Mutations in a nanobody designed against a Spirosoma sigma factor domain protein

An arginine on a target helix lay at the heart of the modelled site, where the starting nanobody met it with acidic side chains, nonpolar packing and backbone hydrogen bonding. The target was an RNA polymerase sigma factor 70 region 4 type 2 domain-containing protein from Spirosoma, possibly represented here by a single domain. All structures and outcomes were computational predictions, untested by experiment.

Target sequence: MYQVADTISNDNRELLATEEPLALSEYSSVVRDGLRQLSVQRRLVFTLRSEQGLSNEEVAEKLQIPVSLVKTQYYNACRFLRDYLRQHAGVKAMLVVMTTFCN

Starting nanobody (VHH) sequence: EVQLVESGGGLVRAGGSLRLSCAASLRTSDGGDYAMGWFRQDPGKEREFVAAISMLLGTTSYPDSVKGRFTISKDNARNAVYLQMNNLKPEDTAVYYCAVDELGLLGLFPYDYWGQGTQVTVSS

Predicted structure:
Amino acid sequence: MYQVADTISNDNRELLATEEPLALSEYSSVVRDGLRQLSVQRRLVFTLRSEQGLSNEEVAEKLQIPVSLVKTQYYNACRFLRDYLRQHAGVKAMLVVMTTFCN
Amino acid sequence: EVQLVESGGGLVRAGGSLRLSCAASLRTSDGGDYAMGWFRQDPGKEREFVAAISMLLGTTSYPDSVKGRFTISKDNARNAVYLQMNNLKPEDTAVYYCAVDELGLLGLFPYDYWGQGTQVTVSS
């Protein structure tokens, strides 16, 4: 069951509807560039948490690492991606992507 | 660049089954995961996500419309995925595309590479 598309809140959808919206797919290149700069483990944690919706505990079990490391890696991945998007694509792009992936 | 070869499409009666196959010529990853998946498209409409699997970790994702009827599986030795489609309905009629995402993303962004598609037709 795929639920990532449902993580956009009603407030965020209203924001997107009140301006000429860019499709999330238009940010694909800059998001991928940012994700490529993460370490392999950090990228795995990010995708399991943000796209596949696993809890920190589920990611820890699947990757066989401590939950505390999952939390740290996820925080660092999201912080890096936020900063990367702000710098390379602007605040609006950063807000759209971060509300989708890093609530 | 990745090349994808799909097979297994065809005509089947409602309630029947088909199995789609796709092999990818993927050069390498940096030790990270990557995703292979299936999308489908009616003429004039956007592609619809059908199923995906991460090739390293084996996590799967399906929309509600196919959950319980379709199963994606992988063969890492052949760098291939299979879509088992059971209890097919006329609304499953579409061109089915195999796709690869080099970063293991399972569906929010368009995938990096796409096959040519295989027709699946379900008659009542």
């Amino acid at each position: 069951m795929y639920q990532v598309a449902d993580t956009i809140s009603n407030d965020n959808r209203e924001l997107l509807a009140t301006e000429e919206p860019l499709a999330l797919s238009e940010y694909s290149s800059v998001v991928r560039d940012g994700l490529r700069q993460l370490s392999v483990q950090r990228r795995l944690v990010f995708t399991l948490r943000s796209e596949q919706g696993l809890s920190n505990e589920e990611v820890a079990e699947k990757l066989q690492i401590p939950v505390s490391l999952v939390k740290t890696q996820y925080y660092n991945a999201c912080r890096f991606l936020r900063d990367y998007l702000r710098q390379h694509a602007g605040v609006k792009a950063m807000l759209v992507v971060m509300t989708t992936f890093c609530n | 660049e990745v090349q994808l070869v799909e097979s297994g499409g065809g005509l089947v009666r409602a309630g029947g089954s088909l199995r789609l196959s796709c092999a990818a010529s993927l050069r390498t990853s940096d030790g990270g995961d990557y995703a292979m998946g299936w999308f489908r498209q009616d003429p004039g409409k956007e592609r619809e996500f059908v199923a995906a699997i991460s090739m390293l970790l084996g996590t799967t994702s399906y929309p509600d419309s196919v959950k319980g009827r379709f199963t994606i599986s992988k063969d890492n030795a052949r760098n291939a995925v299979y879509l088992q489609m059971n209890n097919l309905k006329p609304e499953d009629t579409a061109v089915y595309y195999c796709a690869v995402d080099e970063l293991g993303l399972l569906g929010l962004f368009p995938y990096d590479y796409w096959g040519q598609g295989t027709q699946v037709t379900v008659s009542s």

Residues were numbered sequentially along each chain, not by an antibody scheme. The central arginine, target Arg32, formed salt bridges with Asp101 and Asp112 in the binder's CDR3 loop. CDR2 lay against target Leu44, Leu48, Gln52, Lys62 and Leu63, and CDR1 reached target Arg43. Each round mutated the binder and compared it with the baseline, the best design up to that point.

In round 1, Ser54Ala+Gly107Asn was computed to be favorable and became the baseline. Binder position 54, in CDR2, had no lasting target contact before or after, and position 107, in CDR3, kept its backbone hydrogen bond to target Glu51. Elsewhere, binder Asp30 gained packing against target Val40, while binder Leu105 and Pro110 left target Leu35 and Ser25, respectively. These shifts did not clearly explain the gain, and neither mutation could be credited alone.

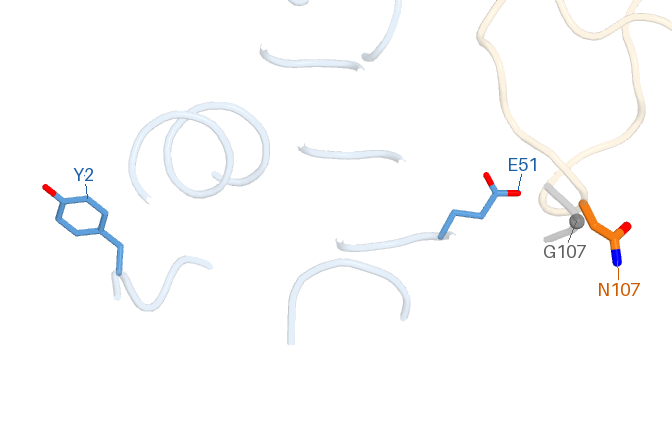
Gly107Asn near target Tyr2 and Glu51, with the old residue in gray, the new in orange and target residues in blue. These views use one predicted model apiece and draw its polar contacts as dashes; the discussion ignores those that don't recur across predictions.

Round 2 introduced Leu103Gln, which was computed to be strongly unfavorable and was discarded. This CDR3 leucine had rested against target Arg32, Arg36 and Arg43, whereas the variant could not be placed reliably on the target. Arginine carries a hydrocarbon stem beneath its charged tip, and leucine's particular nonpolar shape probably fitted among these stems better than a polar amide did.

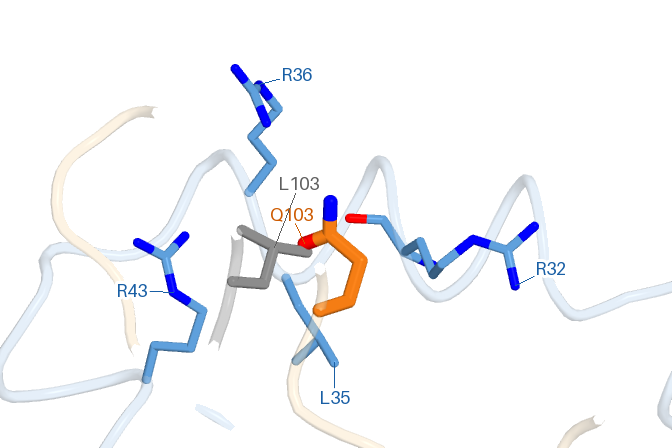
Leu103Gln with target Arg32, Leu35, Arg36 and Arg43.

Asp101Arg+Leu105Tyr, in round 3, was computed to be highly unfavorable, so the baseline stood. In CDR3, Asp101 had paired with target Arg32 and Leu105 had lain against target Glu51. No dependable complex was predicted after the change. Repulsion between arginines or crowding by the tyrosine ring could have been responsible.

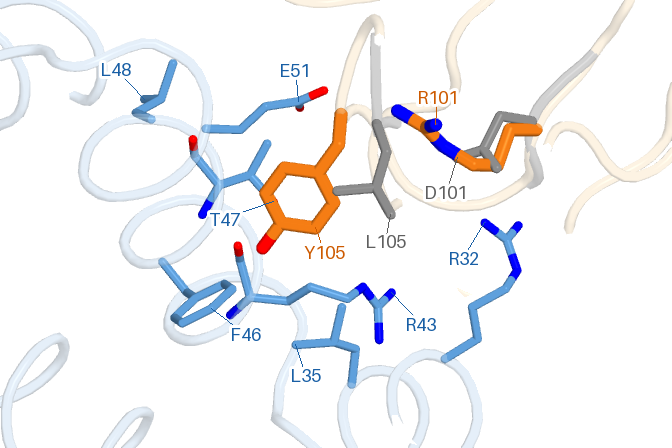
Asp101Arg+Leu105Tyr laid onto the earlier pose, with target residues including Arg32, Leu35, Thr47 and Glu51.

Round 4 tested Asp101Phe alone, and it too was computed to be strongly unfavorable. Phenylalanine could not supply the salt bridge to target Arg32, and the rejected variant had no well-defined binding mode. This suggested that the negative charge at binder position 101 helped anchor CDR3.

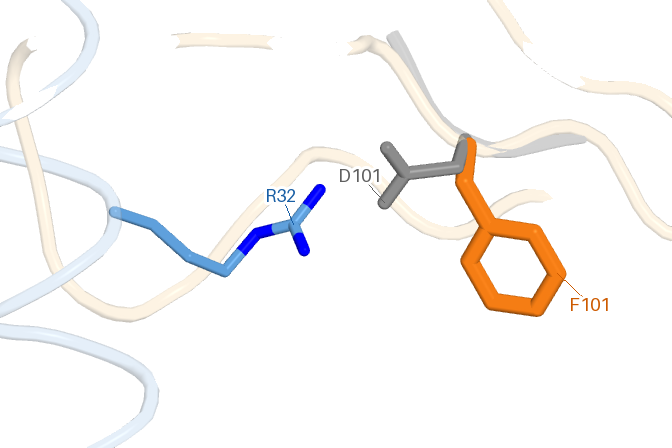
Asp101Phe beside target Arg32.

In round 5, Leu57Val was computed to be favorable and was carried forward. The CDR2 leucine had touched target Leu44, Leu48 and Leu63. Valine instead packed against target Lys62 and formed a backbone hydrogen bond with it, while binder Asp33, in CDR1, came into contact with target Leu44. The shorter side chain may have let the loops settle differently, outweighing the loss of its hydrophobic contacts.

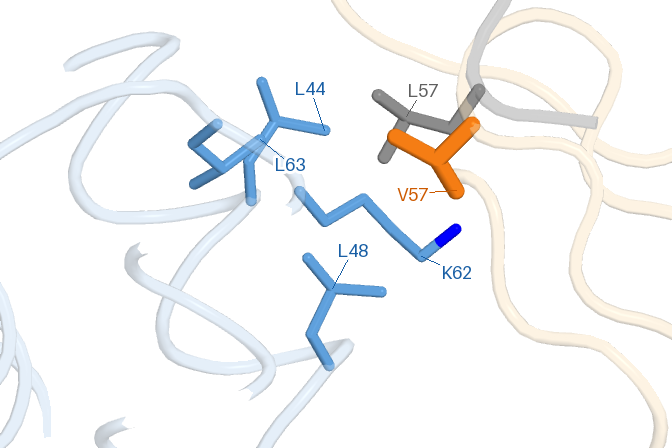
Leu57Val with target Leu44, Leu48, Lys62 and Leu63.

The CDR1 pair Ser29Phe+Asp30Ser, in round 6, was computed to be unfavorable and was not kept. Binder position 29 had no persistent target contact in either form. Serine at position 30 gave up the aspartate's salt bridge to target Arg43 and its packing against target Val40. Binder Asp33 also lost target Leu44, and binder Phe109 lost target Ser25. The missing charge pair was a plausible cause in this baseline, although the mutations were not separated.

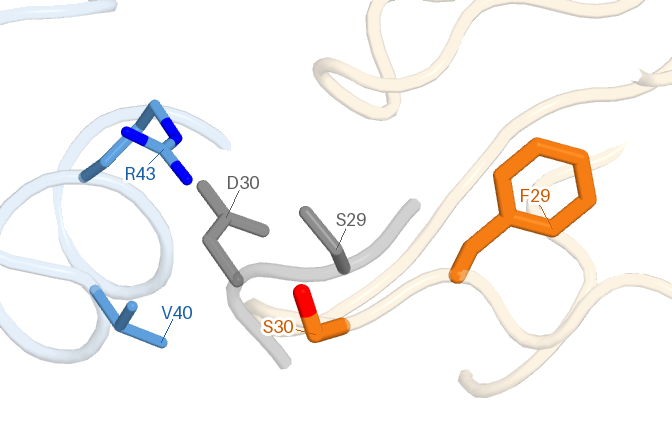
Ser29Phe+Asp30Ser with target Val40 and Arg43.

Round 7 combined Thr59Asn+Leu103Gln, a change computed to be strongly unfavorable and set aside. Thr59, in CDR2, had hydrogen-bonded to target Gln52 and packed against it and target Lys62, while binder Leu103 had sat among target Arg32, Leu35, Arg36 and Arg43. The variant's placement was uncertain. Because Leu103Gln had done the same alone, little could be learned about Thr59Asn.

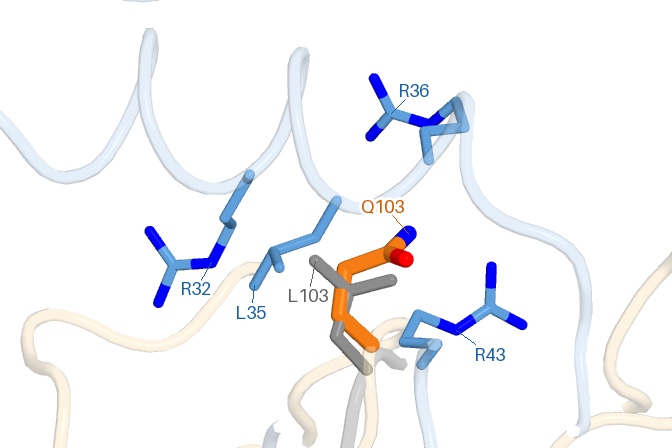
Leu103Gln, one mutation of the pair, with target Arg32, Leu35, Arg36 and Arg43.

For Leu106Gly, in round 8, the effect was computed to be highly unfavorable, and leucine was retained. This CDR3 residue had made a backbone hydrogen bond to target Glu51 and packed against target Gln52, whereas glycine only grazed Glu51. Binder Asp33, Thr59 and Leu105 lost their packing against target Leu44, Lys62 and Glu51, respectively. A new salt bridge from binder Glu102 to target Arg36 and contact between binder Phe109 and target Phe101 did not compensate. Glycine probably loosened the loop, which would explain how removing a side chain cost a backbone bond.

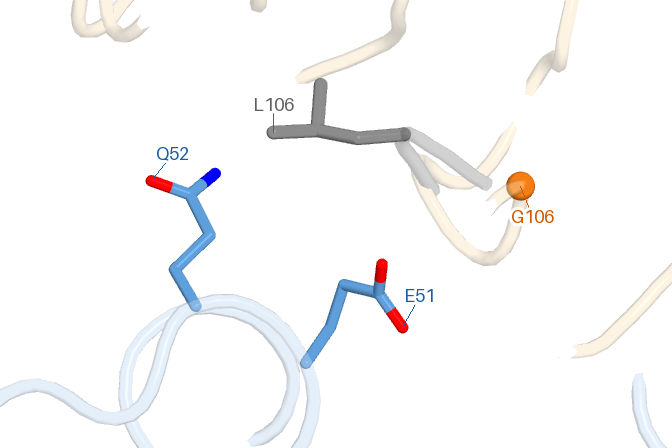
Leu106Gly with target Glu51 and Gln52.

Round 9 brought Leu103Arg+Phe109Tyr, which was computed to be strongly unfavorable and was dropped. Binder Leu103 had occupied the arginine-rich patch, and Phe109, also in CDR3, had lain across target Leu24, Ser25, Ser28, Val31 and Arg32. No reliable arrangement emerged for the variant. A positive charge among arginines was a likely liability, but a cost from the tyrosine hydroxyl could not be excluded.

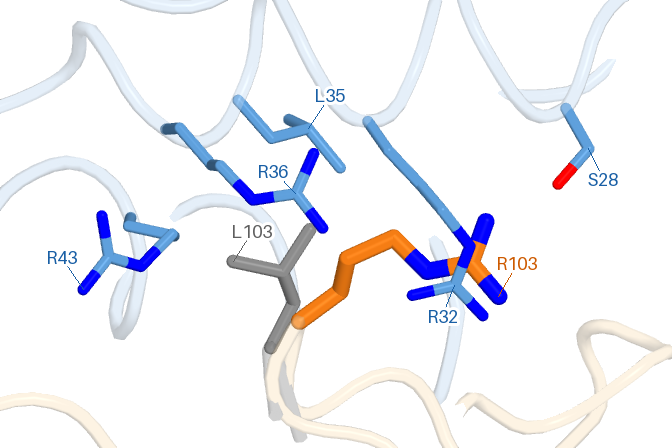
Leu103Arg laid onto the earlier pose, with target Ser28, Arg32, Leu35, Arg36 and Arg43.

Ser29Phe+Met55Trp, in round 10, was computed to be strongly favorable and became the baseline. Neither position, in CDR1 and CDR2 respectively, held a consistent target contact before or after. However, binder Leu56 gained packing against target Leu44 and Lys62 and a backbone hydrogen bond to the latter. Binder Asp30 lost its salt bridge to target Arg43 and its packing against target Val40, and binder Thr59 left target Lys62. The aromatic residues may have acted indirectly by reshaping the loops, though their separate contributions were unknown.

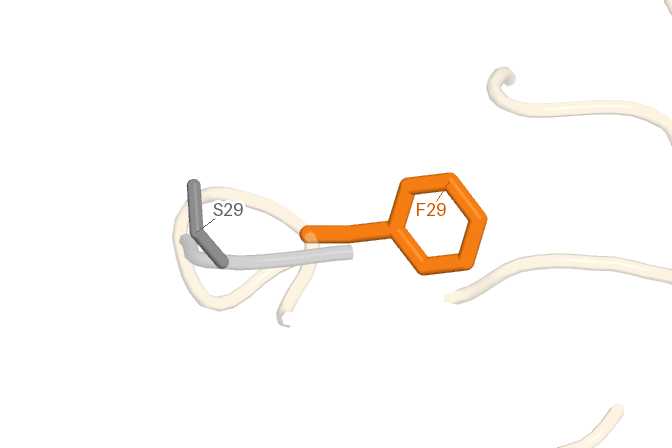
Ser29Phe with the old binder laid onto the new pose and no target residue near enough to be drawn.

In round 11, Asp30Thr was computed to be essentially neutral, and the baseline kept its aspartate. That CDR1 residue now only brushed target Val40, and threonine made no regular contact. With the salt bridge already gone, there was apparently little left to lose here.

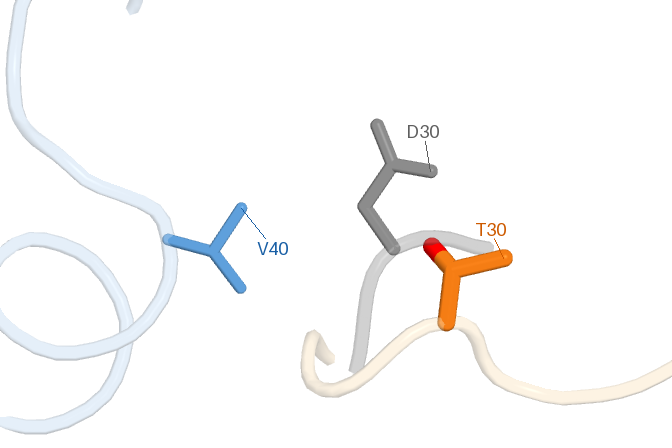
Asp30Thr near target Val40.

Round 12 tested Leu103Ile, which was computed to be strongly unfavorable and was rejected. Isoleucine kept the contacts with target Arg32, Arg36 and Arg43 and added target Leu35. Binder Asp30 and Glu102 gained salt bridges to target Arg43 and Arg36, respectively, and binder Asn107 gained a hydrogen bond to target Glu51. Against this, binder Leu56 lost its backbone bond to target Lys62, and binder Leu105 left target Arg32. Isoleucine branches closer to the backbone and may have shifted the whole fit, but the contacts did not explain so large a penalty.

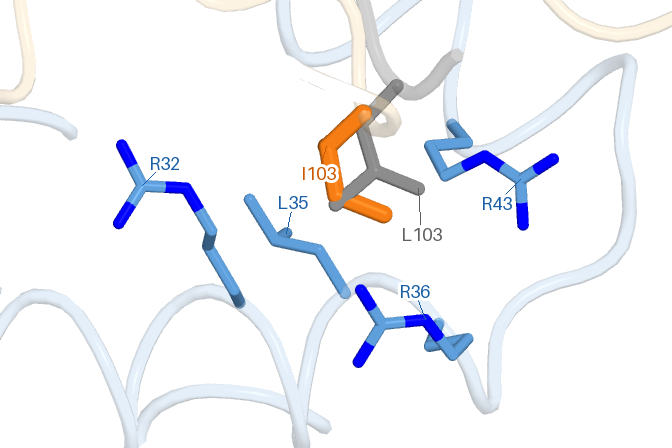
Leu103Ile with target Arg32, Leu35, Arg36 and Arg43.

Leu105Gly+Leu106Gly, in round 13, was computed to be highly unfavorable, leaving the baseline unchanged. Binder Leu105 had packed against target Arg32 and Leu35, and binder Leu106 had held target Glu51 through packing and a backbone hydrogen bond. The variant could not be positioned with any certainty. As in round 8, lost packing and a more flexible CDR3 were likely causes.

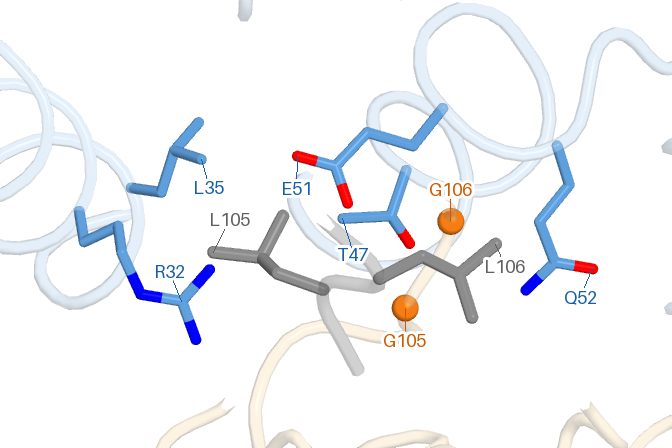
Leu105Gly+Leu106Gly with target Arg32, Leu35, Thr47, Glu51 and Gln52.

In round 14, Phe109Trp was computed to be unfavorable and was not adopted. In this baseline the CDR3 phenylalanine engaged target Ser28 through a backbone hydrogen bond, which tryptophan preserved. The contacts offered no explanation for the decline.

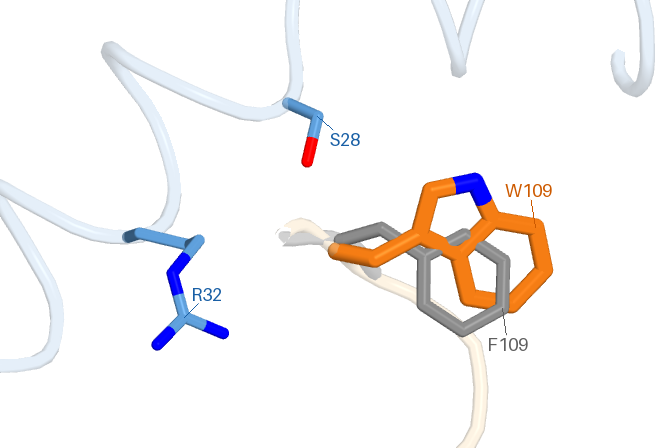
Phe109Trp with target Ser28 and Arg32.

The round 15 mutation, Pro110Tyr, was computed to be strongly unfavorable and was discarded. Tyrosine kept the backbone hydrogen bond to target Arg32 and added packing against it, and binder Asn107 gained a hydrogen bond to target Glu51. Yet binder Leu56, Leu105 and Leu106 lost their packing against target Leu44, Arg32 and Glu51, respectively. Proline's rigid ring may have held CDR3 in a shape that supported the wider interface.

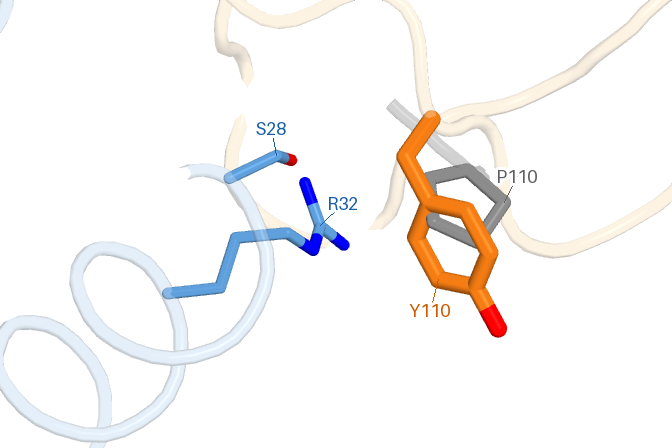
Pro110Tyr with target Ser28 and Arg32.

Round 16 introduced Leu56Tyr, which was computed to be highly unfavorable, so leucine stayed. The CDR2 leucine had packed against target Leu44 and Lys62, with a backbone hydrogen bond to the lysine, but tyrosine found no stable partner. Binder Val57 also lost target Leu54. In CDR3, Leu105 gained target Thr47, Leu106 moved its packing from target Glu51 to Gln52, and Asn107 packed against target Glu51. The larger, stiffer side chain probably did not fit where leucine had.

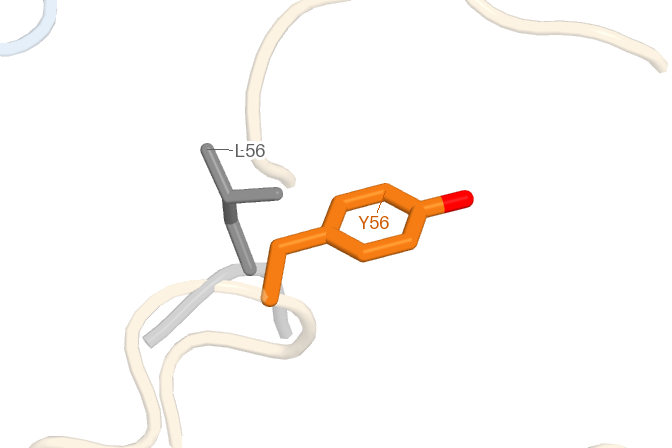
Leu56Tyr with the old binder laid onto the new pose and no target residue close enough to appear.

In round 17, Leu103Pro+Phe109Trp was computed to be strongly unfavorable and was not kept. Binder Leu103 had contacted target Arg32, Arg36 and Arg43, and binder Phe109 had made a backbone hydrogen bond to target Ser28. The variant gave no trustworthy complex. Since Phe109Trp alone had kept its place on the target, proline probably caused the further damage by removing packing and constraining the backbone.

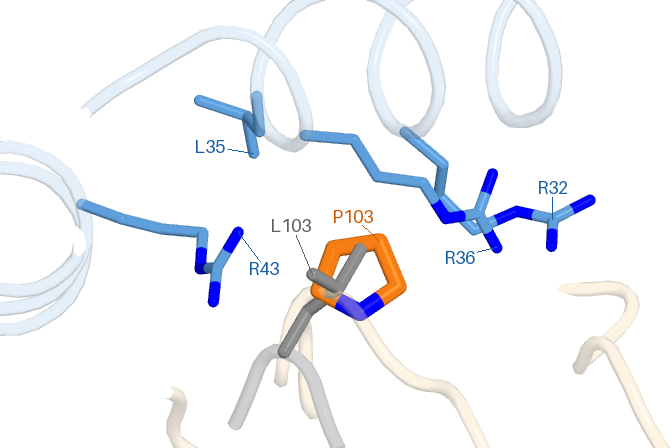
Leu103Pro with target Arg32, Leu35, Arg36 and Arg43.

The best design overall came from round 10 and carried Ser29Phe+Ser54Ala+Met55Trp+Leu57Val+Gly107Asn. It was computed to be far more favorable than the starting nanobody, and its interface was predicted with confidence.

Final sequence: EVQLVESGGGLVRAGGSLRLSCAASLRTFDGGDYAMGWFRQDPGKEREFVAAIAWLVGTTSYPDSVKGRFTISKDNARNAVYLQMNNLKPEDTAVYYCAVDELGLLNLFPYDYWGQGTQVTVSS

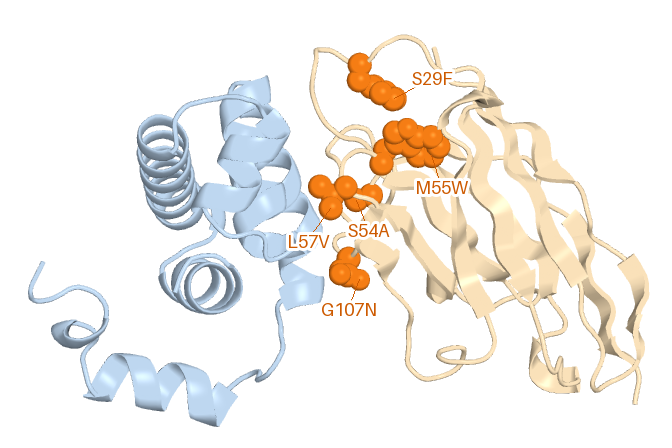
The whole final complex, with the target in pale blue, the binder in pale orange and side chains that differ from the start as orange spheres.

Taken together, the predictions favored a binder that met the target's arginines with both negative charge and closely fitted nonpolar side chains. Binder Asp101 paired with target Arg32, and binder Asp112, which was never varied, paired with target Arg32 and Arg36. Binder position 103 favored leucine specifically, even over isoleucine. Further along CDR3, Leu106, Phe109 and Pro110 were preferred to their tested replacements and made backbone hydrogen bonds to target Glu51, Ser28 and Arg32, respectively. Binder Leu105 covered target Leu35, and binder Leu108 covered target Val31 and Phe101, although neither leucine was tested alone.

In CDR2, the predictions favored Leu56 against target Leu44 and Lys62, with the compact Val57 beside it, while binder Thr59 and CDR1's Asp33 hydrogen-bonded to target Gln52. Binder Phe29 and Trp55 were favored as a pair despite lacking steady contacts of their own. The changes to avoid, by these predictions, were removing the acid at binder position 101, replacing leucine at 103, placing glycine at 106, and introducing larger aromatic side chains at 56, 109 or 110.